# Editing a minibinder against Chitiniphilus thioredoxin

The target is a thioredoxin from Chitiniphilus, possibly a single domain of it, and the binder is a 64-residue miniprotein. All structures and binding outcomes here come from computation, not experiment.

Target sequence: MQPSPEPIALLDPWTDARRIAERLNQADTRACLVLGAQAWCEKCRALYPGLVEAALAEQQRHPLHLWLWLDLEDHAEFIGDYLPEDLPELLCFERGQLIHRRVLEPGADLAGLPPTGAGSANDPAVAILQSLRQANWGA

Starting binder: NRRRERERRRIAFAALPERLERFPDISLEDFIRYARERFPELVDDKRFQRLLAFMYFFIKRQNQ

Predicted complex (target, then binder):
Amino acid sequence: MQPSPEPIALLDPWTDARRIAERLNQADTRACLVLGAQAWCEKCRALYPGLVEAALAEQQRHPLHLWLWLDLEDHAEFIGDYLPEDLPELLCFERGQLIHRRVLEPGADLAGLPPTGAGSANDPAVAILQSLRQANWGA
Amino acid sequence: NRRRERERRRIAFAALPERLERFPDISLEDFIRYARERFPELVDDKRFQRLLAFMYFFIKRQNQ
């Protein structure tokens, strides 16, 4: 039996790979991935502080839920062939299925977005989740 | 190794938007050619070229 994990704001797959993989192997974990590009996406830079706040608030209620920031060029190995239609893009997963996809706009309410009940195991973004389950990225 | 490839991508994507700012009428083909000439060690990275096209169109939309 593992103790409760610490609340974590936006994780980085390169430094938190083991923690991410361990949490993703738990049945009730919800993973919220935000794809962005800090170097060249102004909306991404503008929304980033609000995303940290939303992640912390949700993690206080649900300590096993993950929030990750994935930078298109820095985290390309995890993102693989997936390309969002626009940035920043929020992808939420439960039980290995994509349950929510939304392009975030400035001023958007980031708090309390409920997952839908319907999920997709066949969406191309699911491959990102599979890459994150591999704990050996640091080797 | 992955750390060096990661770093090279980060450097390239930090630098390349300036080209689009200075030459707003550059075609996608000419931009990709410029990027490959400037960062030749990335030409075989399939993620590099795919992301170049994405960034090109994103920045063009962002500036409208």
């Amino acid at each position: 039996m593992q103790p409760s994990p610490e609340p974590i704001a936006l994780l980085d797959p390169w430094t938190d790979a083991r923690r991410i993989a361990e949490r993703l192997n738990q049945a009730d974990t919800r993973a919220c991935l935000v794809l962005g590009a800090q170097a060249w996406c102004e909306k991404c830079r503008a929304l980033y502080p609000g995303l940290v706040e939303a992640a912390l608030a949700e993690q206080q209620r649900h300590p096993l839920h993950l929030w990750l920031w994935l930078d298109l060029e820095d985290h390309a190995e995890f993102i693989g062939d997936y390309l969002p239609e626009d940035l920043p893009e929020l992808l939420c997963f439960e039980r290995g299925q994509l349950i929510h996809r939304r392009v975030l706009e400035p001023g958007a309410d980031l708090a309390g977005l409920p997952p839908t009940g319907a999920g997709s195991a066949n969406d191309p973004a699911v491959a990102i989740l599979q890459s994150l389950r591999q704990a050996n990225w640091g080797a | 190794n992955r750390r060096r490839e990661r770093e090279r991508r980060r450097i390239a994507f930090a630098a390349l938007p300036e080209r689009l700012e200075r030459f707003p009428d550059i075609s996608l083909e000419d931009f990709i050619r410029y990027a490959r000439e400037r960062f030749p060690e990335l030409v075989d990275d399939k993620r590099f070229q795919r992301l170049l096209a994405f960034m090109y169109f994103f920045i063009k939309r962002q500036n409208q």

The target site combines an acidic stretch (Glu73, Asp74, Glu77) with a hydrophobic patch (Trp40, Leu72, Pro84, Leu87), bordered by Asp81, Asp86, Trp14 and Trp137. The binder's first helix faces the acidic stretch, and its third covers the patch.

Each variant is compared with the template, the best design so far. Edited residues always belong to the binder, and their contact partners to the target.

## 1. Positions 9, 51, 59 and 62

Changing arginine 9 to leucine, leucine 51 to arginine, isoleucine 59 to methionine and glutamine 62 to lysine is predicted to impair binding. Leu9 cannot keep the salt bridge to target Glu77, Arg51 brings charge against hydrophobic Leu72, and Lys62 approaches the like-charged Lys43. Any of these mismatches may contribute.

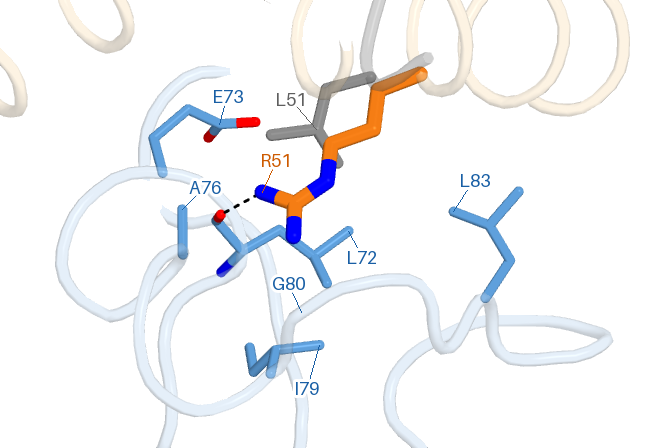
Leucine 51 to arginine near target Leu72 and Ala76, with the old side chain gray, the new one orange and target residues blue. Throughout, dashed lines are the polar contacts of just the one model drawn; the text counts only contacts that most of the models share.

## 2. Positions 2, 10, 51 and 54

With arginine 2 to leucine, arginine 10 to glutamate, leucine 51 to lysine and phenylalanine 54 to glycine, the predicted effect is strongly negative. No reliable pose emerges. Plausibly, Glu10 repels target Asp74, formerly a salt-bridge partner, while Gly54 leaves the hydrophobic patch uncovered.

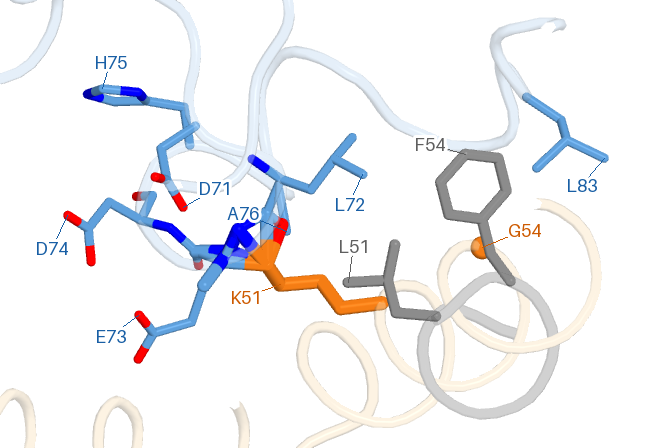
Phenylalanine 54 to glycine and leucine 51 to lysine near target Leu72, Glu73 and Leu83.

## 3. Positions 2, 9, 58 and 62

The variant with arginine 2 to valine, arginine 9 to phenylalanine, phenylalanine 58 to arginine and glutamine 62 to leucine is predicted to bind far worse. Arg58 pairs with target Asp86, but lies near positive Lys43 and gives up packing against Cys41 and Leu87. Phe9 forfeits the Glu77 salt bridge, and Leu62 leaves Glu42.

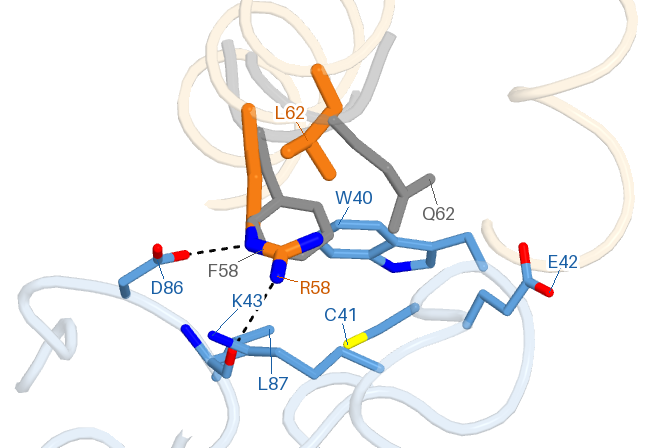
Phenylalanine 58 to arginine and glutamine 62 to leucine near target Trp40, Lys43 and Asp86.

## 4. Positions 6, 13, 47 and 51

Together, arginine 6 to glutamine, phenylalanine 13 to serine, arginine 47 to leucine and leucine 51 to alanine leave predicted binding about the same. Gln6 hydrogen-bonds to the backbone of target Asp74 and Ser13 to Glu73, perhaps offsetting the lost salt bridge and packing. Leu47 still rests on Ala76 and Glu77, while Ala51 loses steady contact.

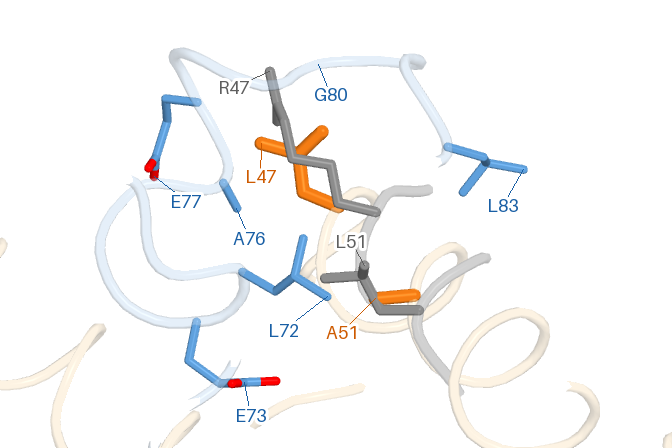
Arginine 47 to leucine and leucine 51 to alanine near target Leu72, Ala76 and Glu77.

## 5. Positions 6, 10, 58 and 61

Combining arginine 6 to phenylalanine, arginine 10 to lysine, phenylalanine 58 to leucine and arginine 61 to tyrosine is computed to be highly unfavorable. The complex cannot be modelled with confidence. All three arginines had formed salt bridges with target Asp74 or Asp86, and only Lys10 retains the charge.

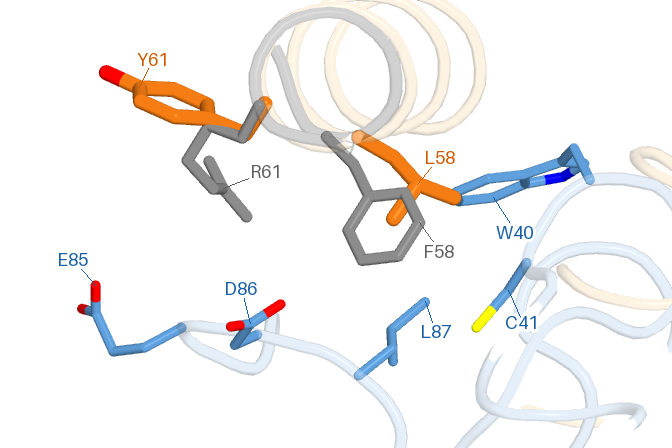
Arginine 61 to tyrosine and phenylalanine 58 to leucine, laid onto the template's pose near target Trp40 and Asp86.

## 6. Positions 2, 14, 21 and 49

Changing arginine 2 to tyrosine, alanine 14 to lysine, glutamate 21 to arginine and glutamine 49 to asparagine is predicted to improve binding. Near the binder's N-terminus, Tyr2 extends packing from target Trp137 to Trp14 and Glu77, as suits a broad aromatic ring. The other edits make little contact, though their added positive charge may complement the acidic site. This variant becomes the template.

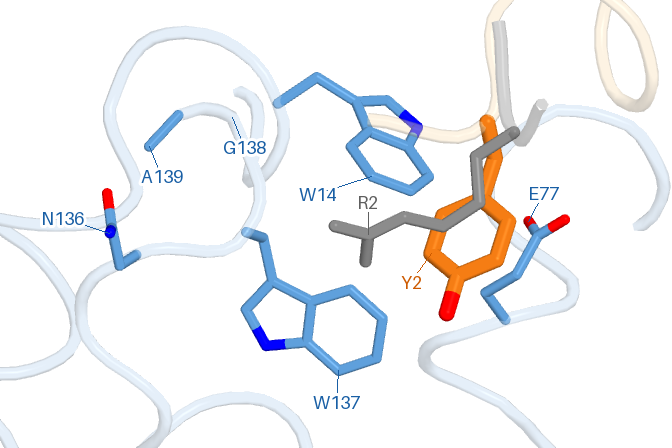
Arginine 2 to tyrosine near target Trp14, Glu77 and Trp137.

## 7. Positions 2, 9, 54 and 55

For tyrosine 2 to leucine, arginine 9 to glutamate, phenylalanine 54 to tryptophan and methionine 55 to leucine, the predicted effect is negative. Trp54 gains a hydrogen bond to the backbone of target Pro84, but Leu2 keeps only Trp137 and Glu9 loses its grip on Glu73 and Glu77. The pose shifts, possibly through charge repulsion, and binder Arg6 loses its Asp74 salt bridge.

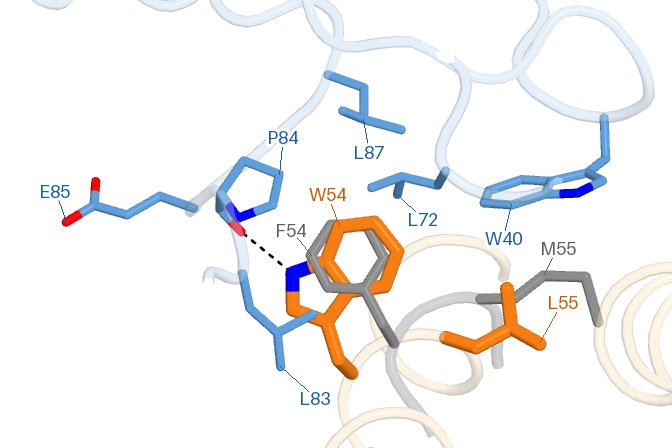
Phenylalanine 54 to tryptophan and methionine 55 to leucine near target Trp40, Leu72 and Pro84.

## 8. Positions 6, 13, 50 and 51

Introducing arginine 6 to leucine, phenylalanine 13 to leucine, arginine 50 to valine and leucine 51 to isoleucine is predicted to impair binding severely. Salt bridges to target Asp74 and Asp81 disappear, and Leu13 no longer reaches Trp40. Unlike the earlier glutamine, Leu6 offers no side-chain hydrogen bond in exchange, which may matter.

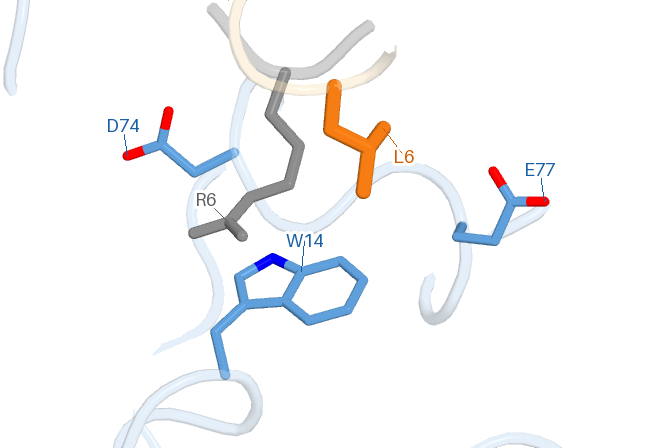
Arginine 6 to leucine near target Trp14, Asp74 and Glu77.

## 9. Positions 2, 10, 13 and 61

A variant carrying tyrosine 2 to phenylalanine, arginine 10 to aspartate, phenylalanine 13 to asparagine and arginine 61 to alanine is predicted to bind much worse. Phe2 preserves the tyrosine's contacts, and Asn13 hydrogen-bonds to target Trp40. The likelier costs are Asp10 and Ala61, which abandon the salt bridges to Asp74 and Asp86.

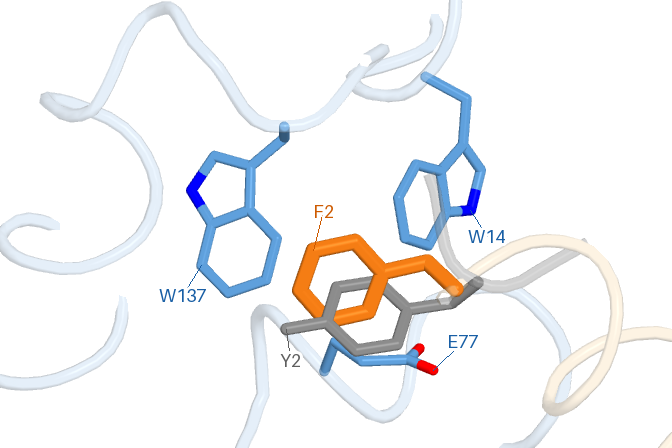
Tyrosine 2 to phenylalanine near target Trp14, Glu77 and Trp137.

## 10. Positions 6, 9, 10 and 50

The set of arginine 6 to tyrosine, arginine 9 to histidine, arginine 10 to lysine and arginine 50 to lysine is computed to be very unfavorable. No dependable binding mode is found. These arginines had paired with target Asp74, Glu77 and Asp81. Lysine keeps the charge but lacks arginine's broad hydrogen-bonding group, although this variant cannot isolate that difference.

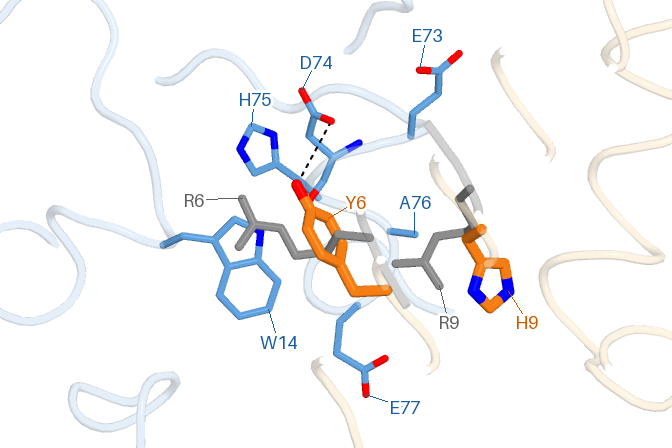
Arginine 6 to tyrosine and arginine 9 to histidine near target Glu73, Asp74 and Glu77.

## 11. Positions 3, 47, 51 and 58

With arginine 3 to glutamate, arginine 47 to alanine, leucine 51 to isoleucine and phenylalanine 58 to tyrosine, the predicted effect is positive. Ile51 retains target Leu72 and Glu73, Tyr58 retains Trp40 and Cys41, and Ala47 only grazes Ala76. The edited residues gain no contacts, so the benefit may be indirect: binder Arg6 and Arg9 now engage Asp74 and Glu73 more closely. All four edits enter the template.

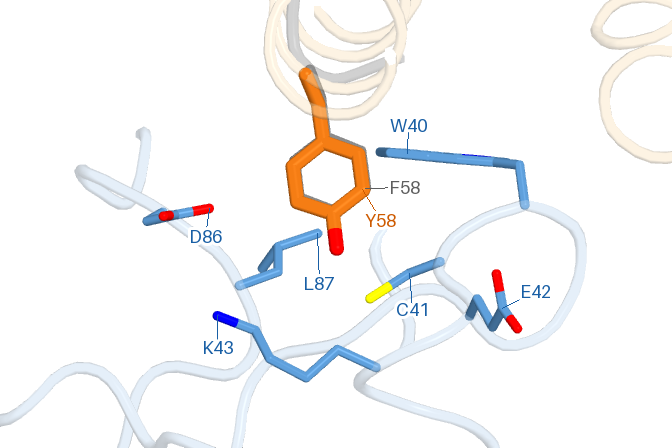
Phenylalanine 58 to tyrosine near target Trp40, Cys41 and Leu87.

## 12. Positions 1, 14, 55 and 58

Changing asparagine 1 to tryptophan, lysine 14 to valine, methionine 55 to valine and tyrosine 58 to tryptophan is predicted to impair binding sharply. Trp1 loses contact with target Trp14, but Val55 and Trp58 still meet Trp40, and Trp58 adds a hydrogen bond to Asp86. The contacts do not explain so large a drop.

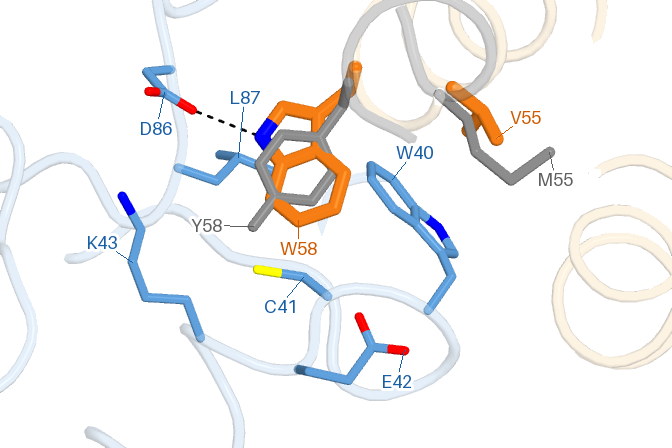
Tyrosine 58 to tryptophan and methionine 55 to valine near target Trp40, Cys41 and Asp86.

## 13. Positions 1, 6, 54 and 55

After asparagine 1 to tryptophan, arginine 6 to methionine, phenylalanine 54 to methionine and methionine 55 to glutamine, the design is predicted to bind far worse. Met6 keeps its packing but loses the polar bonds to target Asp74. Met54 no longer touches Trp40, and Gln55 sets a polar group against that ring, so both helices probably suffer.

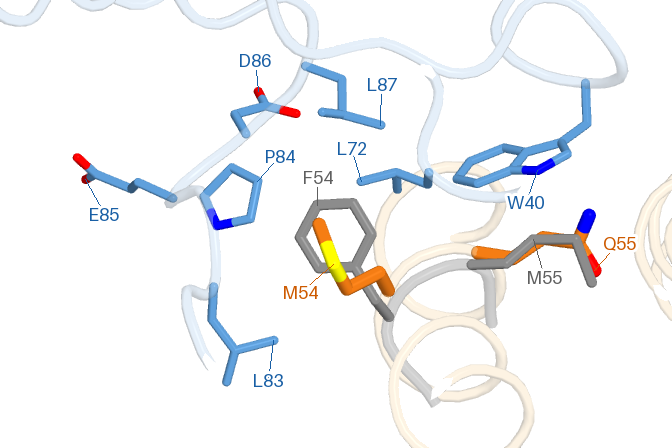
Phenylalanine 54 to methionine and methionine 55 to glutamine near target Trp40, Leu72 and Leu87.

## 14. Positions 32, 50, 54 and 58

Isoleucine 32 to lysine, arginine 50 to methionine, phenylalanine 54 to tyrosine and tyrosine 58 to phenylalanine have a roughly neutral predicted effect. Met50 still packs against target Asp81 and Leu83, without the salt bridge. Tyr54 covers the patch and hydrogen-bonds to the Pro84 backbone, and Phe58 regains Leu87, so gains and losses may cancel. Lys32, in the second helix, has no steady contact. The template is unchanged.

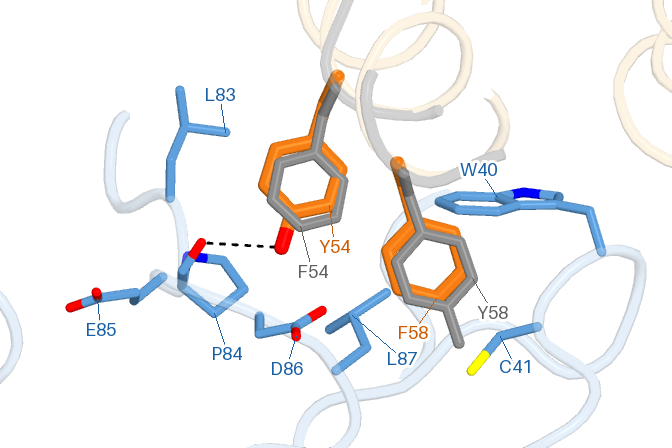
Phenylalanine 54 to tyrosine and tyrosine 58 to phenylalanine near target Trp40, Pro84 and Leu87.

## 15. Positions 5, 13, 17 and 57

The combination of glutamate 5 to isoleucine, phenylalanine 13 to methionine, proline 17 to glycine and phenylalanine 57 to serine is computed to be favorable. Met13 maintains packing on target Trp40 and Glu73. Gly17 gives up its Trp40 contact, while binder Arg21 gains a hydrogen bond to that residue's backbone, perhaps through added flexibility. Ile5 removes a negative charge near Glu77, and Ser57 stays off the interface. These edits are carried forward.

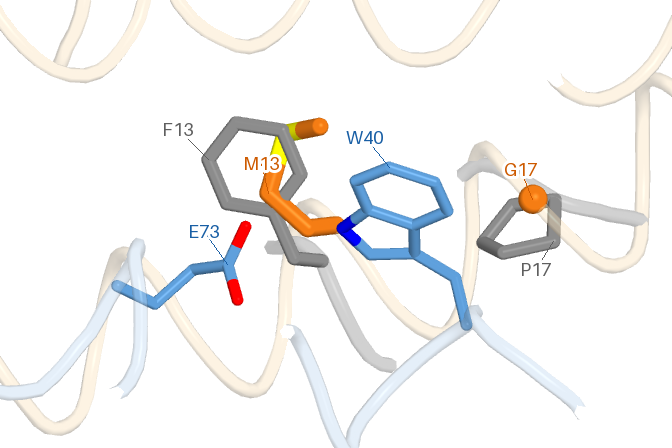
Phenylalanine 13 to methionine and proline 17 to glycine near target Trp40 and Glu73.

## 16. Positions 9, 10, 54 and 58

For arginine 9 to glutamate, arginine 10 to phenylalanine, phenylalanine 54 to tryptophan and tyrosine 58 to phenylalanine, the predicted effect is strongly negative. The binder's placement becomes uncertain. Losing the arginines that paired with target Glu77 and Asp74 is a likely cause, and the bulkier Trp54 may add to it.

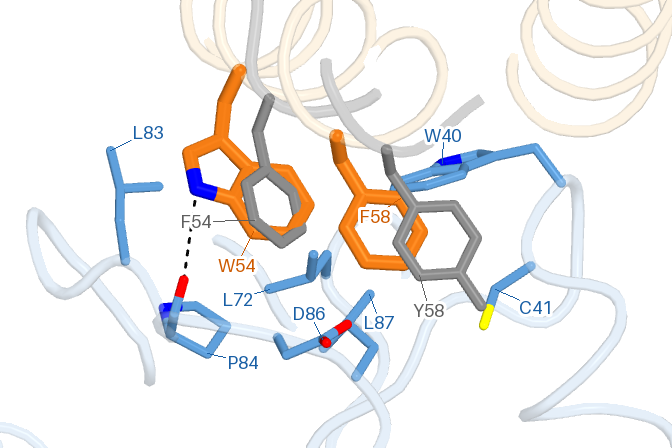
Phenylalanine 54 to tryptophan and tyrosine 58 to phenylalanine near target Trp40, Leu72 and Leu87.

## The final design and what the target favors

The best design is variant 15, which also carries the edits of variants 6 and 11. It is predicted to bind far better than the start, with a confidently modelled interface.

Final binder: NYERIRERRRIAMKALGERLRRFPDISLEDFIRYARERFPELVDDKAFNRILAFMYSYIKRQNQ

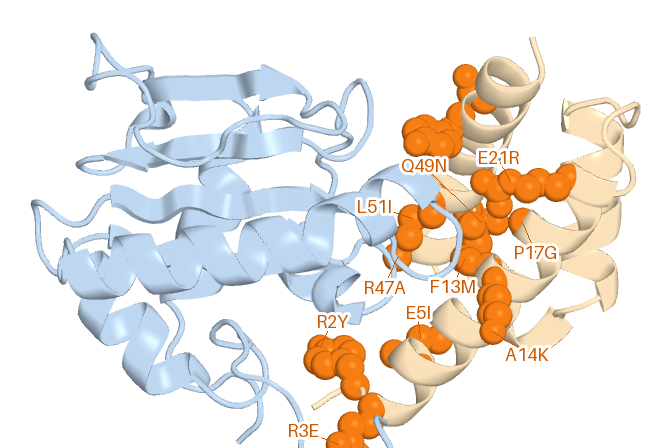
The final complex, with the target pale blue, the binder pale orange and side chains that differ from the start as orange spheres.

Because edits came in groups, preferences at single positions are inferences. The predictions favor arginines at binder positions 6, 9 and 10, facing target Glu73, Asp74 and Glu77, and at 61, facing Asp86. Every variant replacing Arg9, Arg10 or Arg61 is predicted to bind worse, whereas glutamine at 6 and methionine at 50 appear tolerable.

Over the target's hydrophobic patch, the predictions favor phenylalanine or tyrosine at 54 and 58, methionine at 55, and isoleucine or leucine at 51. Methionine at 13 fits beside Trp40, and tyrosine at 2 beside Trp14. Position 47 does not appear to need a large side chain.

The predictions disfavor acidic residues at 9 and 10, hydrophobic ones at 6, positive charge at 51 and 58, and tryptophan at 1, 54 and 58.